Mutations in a nanobody designed against a peptidase S26 domain

A loop tyrosine marked one edge of the site examined on the Peptidase S26 domain-containing protein from Pseudomonadota. Around it lay further loops, some polar, and several largely hydrophobic strands. All structures and effects described here were predicted by a model, and none was checked by experiment.

Target sequence: MDSIVLARLPADAAALAAQRGYLPAHIPLLKRVGAVASQHVCIIAGQVRIDGVPMAVALSADRLGRPLPSWAHCRLLLEDELFLLSATNPASFDSRYFGPVSASVVIGVARPVWHGAQP

Starting nanobody: QVQLQESGGGLVQPGGSLRLSCAASGRTDNIELSSWFRQAPGKEREFVATAASIGGLTFYADSVQGRFTVSRDNAKNTVYLQMNSLKPEDTAVYYCAIYKPTPGIGTYVYWGQGTQVTVSS

This is the structural model for those sequences.
């Protein structure tokens, strides 16, 4: 199940985002959990595959033409790792650029809202 | 581009309730998240609650879960924080924040000036 989480960026990613004006430091953001522990994540030439399935594409540069970082690895995720992707913002700054994150960055997890359901 | 005004703070006894409001004006289209933070004296600002634009999703800090409720009135561009069963440790300046997408990679965040909440006998 694709969970929606509220998370802070890890320190290195948050610093870059603040330096480049993507967002202020230490601000939580809405992300989608694309992969969890024991799933395989592979990024080659900007294409993100999760368990062999193409799931996303990483941009090479930001709006000002500055190179975006890339996480060009292929491996299984470790026990406490999450791979975060876009939830609502298609231009999300997420694990496509800074790789898997510790589950400890998650502040909250949303449950899916079923169509037509009330609490 | 976006101006935020919090209101509804004040002095309340333990166990009491308050309802905070955060009214947004200006360029209020495409808001992704509306959040509440708080800062007590000598402490760092901490997350309290957020309401996402997606599917009515809400998120709460563990310390307020079950006591606080965040909600939105989209017609008024206003987010609310209903605070029940207030405790002295809830004493803080409460800030709202609104998140909007940038044209590229990134998110704009706008902050209000804050409203004081004091819980004491």
């Amino acid at each position: 199940m694709d969970s929606i989480v509220l998370a802070r960026l890890p320190a290195d990613a948050a610093a870059l985002a603040a330096q480049r004006g993507y967002l202020p430091a230490h601000i939580p953001l809405l992300k989608r959990v694309g992969a969890v522990a024991s799933q395989h994540v592979c990024i080659i030439a900007g294409q993100v595959r999760i368990d062999g399935v193409p799931m996303a594409v990483a941009l090479s540069a930001d709006r000002l033409g500055r190179p975006l970082p890339s996480w060009a690895h292929c491996r299984l995720l470790l026990e406490d790792e999450l791979f975060l992707l876009s939830a609502t913002n298609p231009a999300s700054f997420d694990s496509r650029y800074f790789g898997p994150v510790s589950a400890s960055v998650v502040i909250g997890v949303a449950r899916p809202v079923w169509h037509g359901a009330q609490p | 581009q976006v101006q935020l005004q919090e209101s509804g703070g004040g002095l309340v006894q333990p166990g009491g309730s308050l309802r905070l409001s955060c009214a947004a004006s200006g360029r209020t289209d495409n808001i992704e998240l509306s959040s509440w933070f708080r800062q007590a004296p000598g402490k760092e600002r901490e997350f309290v609650a957020t309401a996402a634009s997606i599917g009515g999703l809400t998120f709460y800090a563990d310390s307020v879960q079950g006591r606080f409720t965040v909600s939105r009135d989209n017609a008024k561009n206003t987010v609310y924080l209903q605070m029940n069963s207030l405790k002295p440790e809830d004493t803080a300046v409460y800030y709202c924040a609104i998140y909007k997408p940038t044209p590229g990679i990134g998110t704009y965040v706008y902050w209000g000036q804050g409203t004081q909440v004091t819980v004491s006998s």

Residues were numbered sequentially along each chain, without an antibody numbering scheme. Each candidate carried mutations in the nanobody and was compared with the parent, the best design up to that point.

(1) I105P, in CDR3, was expected to hurt. The isoleucine had rested against target Y22, L68 and F93, whereas proline exchanged L68 for D62. Its short ring probably filled this hydrophobic patch less well, and it may also have constrained the loop.

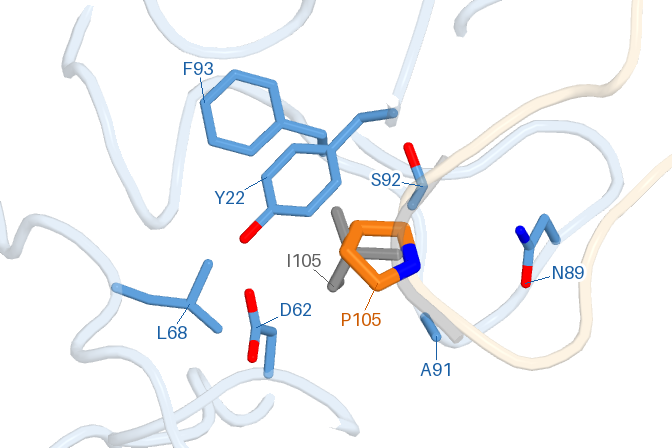
I105P beside target Y22, D62, L68 and F93, with the old side chain gray, the new one orange and target residues blue. These views use one predicted model apiece and draw its polar contacts as dashes; the description keeps to bonds found in a majority of the models.

(2) The calculation strongly disfavored A52I in CDR2 with Y99F in CDR3. The original residues had met target L30 and L29, respectively, but this candidate could not be placed reliably on the target. Either the added bulk or the missing hydroxyl could have been responsible.

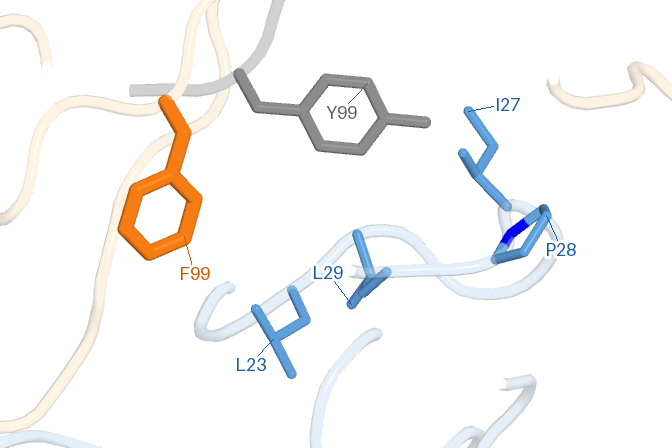
Y99F with target L23, I27, P28 and L29.

(3) L33I in CDR1 and F59V in CDR2 were together expected to hurt badly. Both original residues had grazed target L6, and L33 also brushed target P28 and L29. With two β-branched replacements, no dependable binding arrangement emerged.

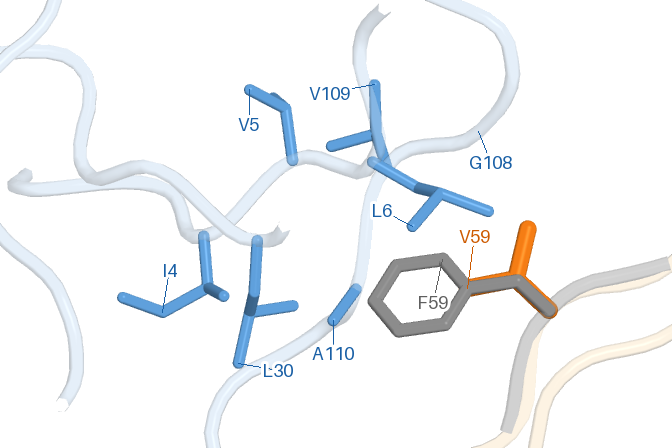
F59V near target V5, L6 and L30, with the variant laid onto the earlier design's pose.

(4) L33I alone was also strongly disfavored, again leaving the placement uncertain. The leucine's light contacts did not explain so large an effect. Moving the branch point closer to the backbone may have disturbed the shape of CDR1.

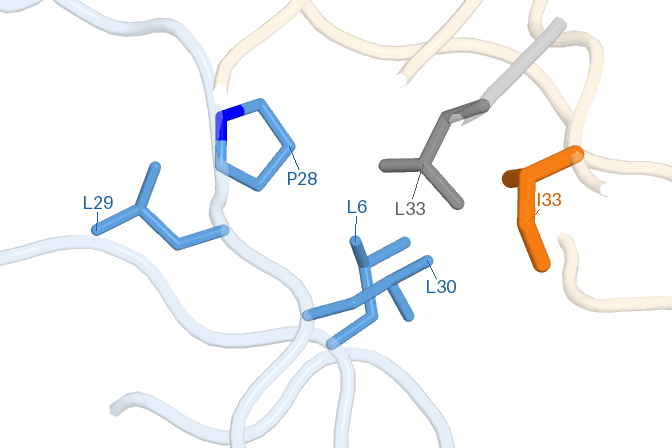
L33I with target L6, P28, L29 and L30.

(5) Combining L33I with I54V in CDR2 was expected to hurt severely. I54 had leaned against target L30, but the candidate gave no reliable complex. Since L33I had this effect alone, little could be learned about the shorter valine.

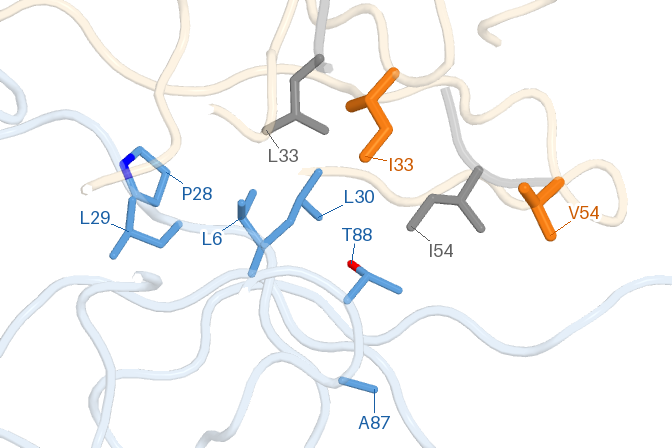
I54V and L33I near target L29, L30 and T88.

(6) T107W, in CDR3, was favored by the calculation. Threonine had only skimmed target Y22; tryptophan formed a backbone-to-backbone hydrogen bond with it and lay against target L23, L29, N89, S92 and F93. The broad indole probably anchored the loop by covering surface that threonine could not reach. Nanobody E32 also gained a hydrogen bond to target T88, and framework F47 met target P28. This candidate became the parent.

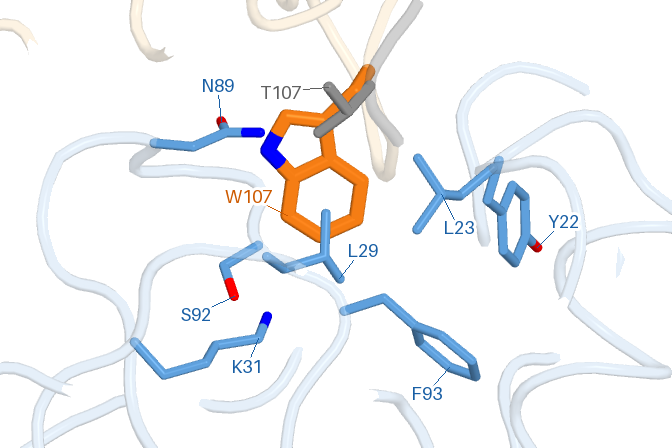
T107W among target Y22, L23, L29, N89, S92 and F93.

(7) F59E with P101I in CDR3 was expected to hurt greatly. In the new parent, F59 covered target V5, L6, L30, G108, V109 and A110, while P101 touched target N89. The candidate had no trustworthy placement. Burying a carboxylate on that nonpolar surface was a plausible cause, although the loss of proline could also have mattered.

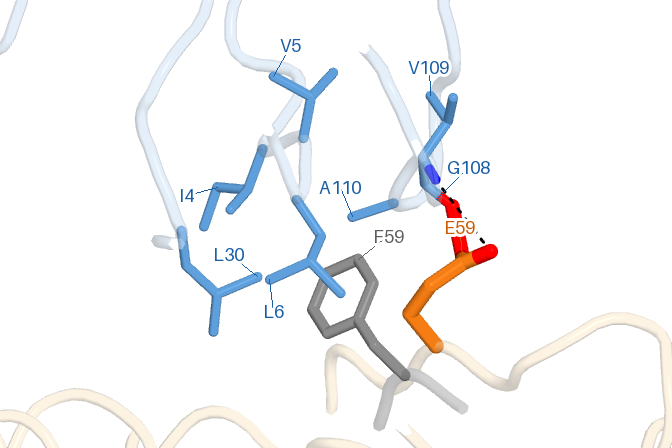
F59E with target V5, L6, L30, G108, V109 and A110.

(8) The calculation favored Y99L together with G104F, both in CDR3. Leucine kept contact with target I27 but gave up the tyrosine's contact with L29 and its hydrogen bond to the P28 backbone. Phenylalanine settled against target R63, which glycine had only brushed, and nanobody V109 gained target P24. An aromatic ring suits an arginine neighbor, but the benefit could not be divided between the mutations. Both were carried forward.

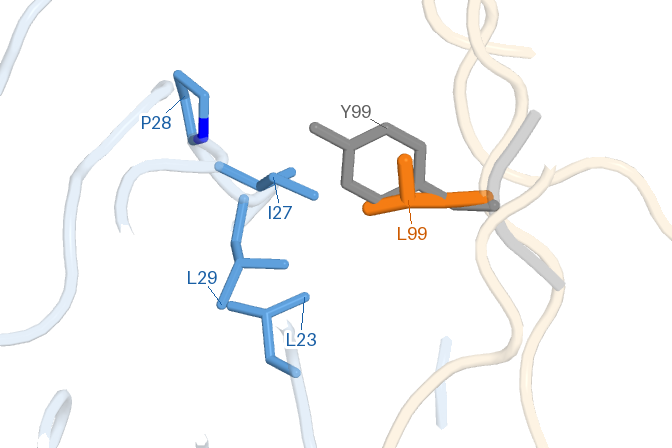
Y99L with target L23, I27, P28 and L29.

(9) L99F was expected to hurt. Phenylalanine reached target L23 and L29 as well as I27, yet nanobody V109 lost its own contact with I27. The ring may have crowded its neighbors, offsetting the extra surface it covered.

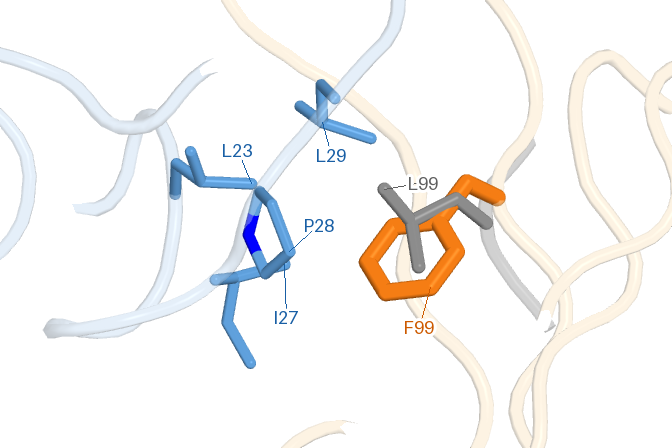
L99F beside target L23, I27, P28 and L29.

(10) The reversions F104G and W107T were strongly disfavored. Glycine no longer reached target R63, and threonine kept the backbone bond to target Y22 but none of the indole's packing. The nanobody shifted, making new contacts elsewhere while E32 lost its bond to target T88 and L33 left target L29 and L30. The backbone bond apparently could not hold the arrangement without the large side chains.

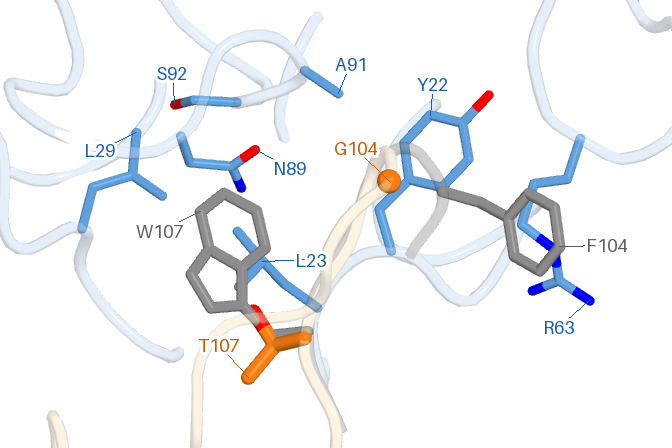
W107T and F104G near target Y22, L23, L29, R63 and N89.

(11) L33K with V109M in CDR3 was expected to do considerable harm. Lysine retained target L30 but lost L29, and methionine retained target P24 but lost I27. The nanobody moved, breaking the bond from its E32 to target T88. A charge beside leucines seemed a poor match, though its effect was not isolated.

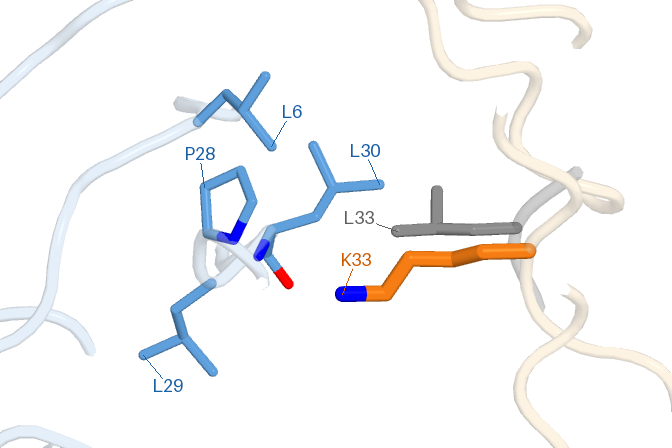
L33K with target L6, P28, L29 and L30.

(12) F59A paired with G106A in CDR3 was heavily disfavored. Alanine at 59 touched only target L6 and I107, abandoning most of the strand surface. At 106, the glycine's backbone hydrogen bonds to target N89 and A91 gave way to contact with Y22, although nanobody F104 gained a backbone bond to N89. Both the missing ring and an altered loop conformation may have contributed.

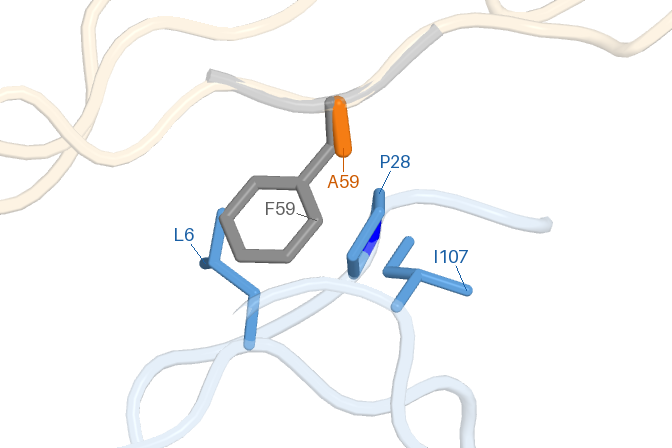
F59A near target L6, P28 and I107, with the old binder laid onto the new pose.

(13) G55W, in CDR2, was expected to make little difference. Glycine had no consistent contact, and tryptophan merely grazed target I4, W114, H115 and G116. At this margin the indole probably remained too exposed to contribute, and the parent was retained.

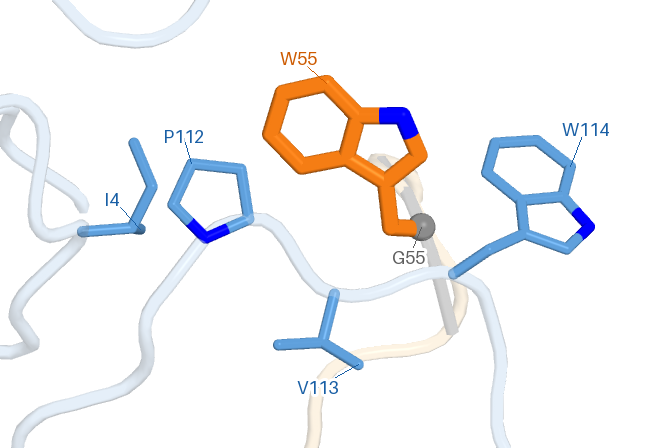
G55W beside target I4, P112, V113 and W114.

(14) The calculation was similarly indifferent to G56A in CDR2. A faint contact with target V113 disappeared, suggesting that little depended on it. The parent stayed unchanged.

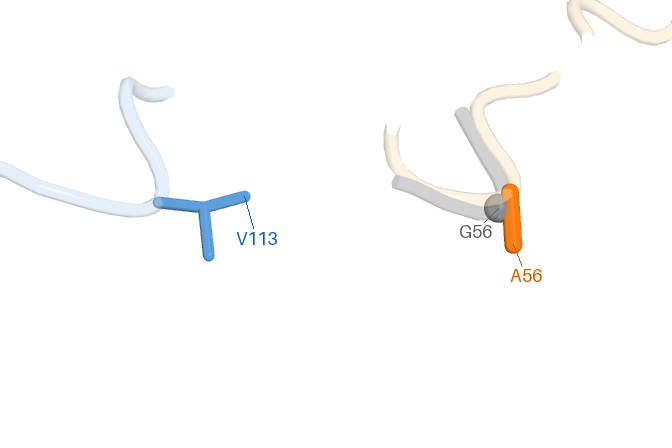
G56A near target V113.

(15) L33M, with T50A and L57T in CDR2, was disfavored. Methionine kept target L30 but traded L29 for L6, alanine lost the threonine's contact with target L6, and position 57 kept target A110 while losing I4. Thinner hydrophobic packing was a possible shared cause.

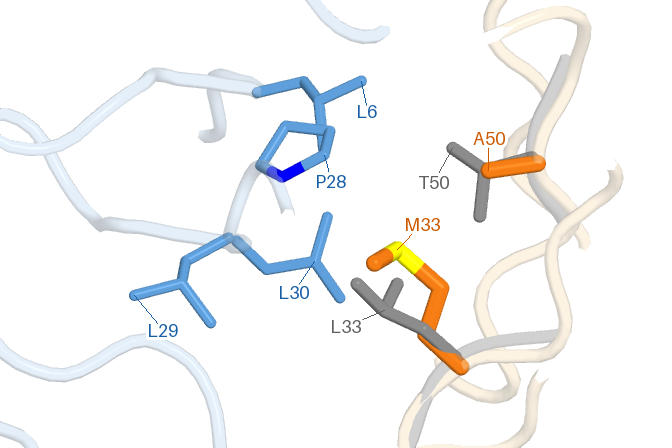
L33M and T50A with target L6, P28, L29 and L30.

(16) L99W with V109I was expected to hurt substantially. Tryptophan added target L29 to I27, but isoleucine kept only target P24, and nanobody L33 lost target L29. As with L99F, a larger residue at 99 seemed to displace neighbors, although the change at 109 confounded that reading.

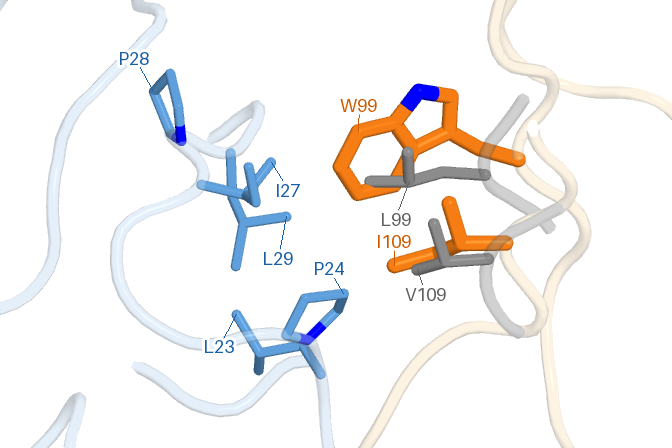
L99W and V109I among target L23, P24, I27, P28 and L29.

(17) The calculation strongly disfavored L33M, L99F and F104D in combination. Methionine lost target L30, and phenylalanine added target L23 while nanobody V109 again lost I27. Aspartate still touched target R63, but the opposite charges did not rescue the candidate. L99F, already disfavored alone, probably explained part of the loss.

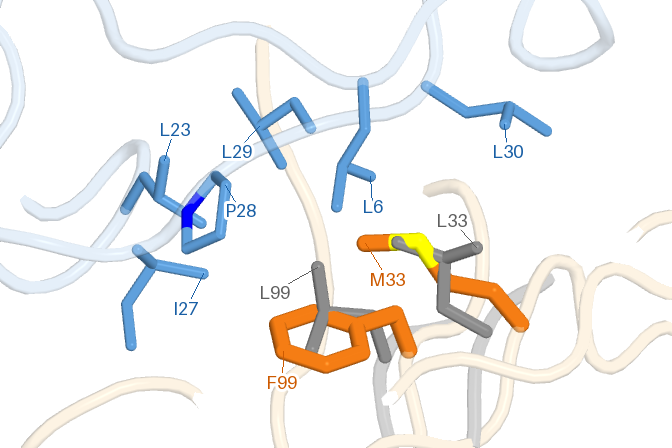
L33M and L99F near target L23, I27, L29 and L30.

(18) S53T and L57I in CDR2, with Y108D in CDR3, were expected to help. Positions 53 and 108 made no consistent contact before or after, and isoleucine kept target A110 but lost I4. Elsewhere, nanobody E32 gained a hydrogen bond to the target N89 backbone, and I105 exchanged target L59 and A91 for D62. The mutated residues' own contacts did not explain the gain, which may have been indirect. All three were kept.

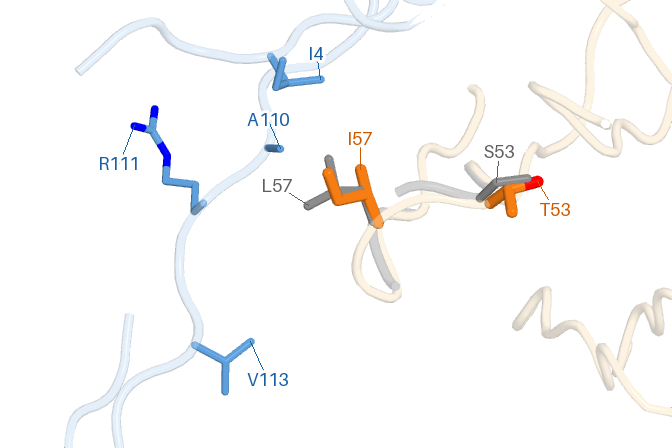
L57I and S53T near target I4, A110, R111 and V113.

This last candidate was the best overall. It carried S53T, L57I, Y99L, G104F, T107W and Y108D, had a confidently modelled interface, and was strongly favored over the starting nanobody.

Final nanobody: QVQLQESGGGLVQPGGSLRLSCAASGRTDNIELSSWFRQAPGKEREFVATAATIGGITFYADSVQGRFTVSRDNAKNTVYLQMNSLKPEDTAVYYCAILKPTPFIGWDVYWGQGTQVTVSS

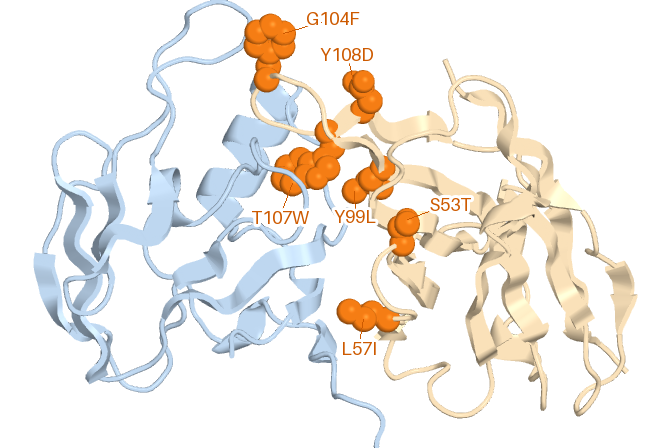
The final complex, with the target pale blue, the nanobody pale orange and side chains differing from the start as orange spheres.

The predictions favored a binder whose CDR3 covered the target loops around Y22 and F93. Tryptophan at nanobody position 107 was the clearest individual gain, and isoleucine at 105 was preferred to proline. Glycine at 106 and glutamate at 32 supplied hydrogen bonds to the target's T88–A91 loop, while phenylalanine at 104 accompanied the best designs beside target R63.

The remaining surface called for well-fitted hydrophobic side chains: leucine at nanobody position 33 against target L29 and L30, phenylalanine at 59 across the strands, and leucine at 99 with valine at 109 around target I27, supported by framework F37, F47 and W111. The predictions argued against isoleucine at 33 and phenylalanine in place of leucine at 99. From combined mutations only, they also discouraged charges at 33 or 59, small residues at 59, and enlargement at 99, 106 or 109. The substitutions tried at peripheral positions 55 and 56 offered no predicted benefit.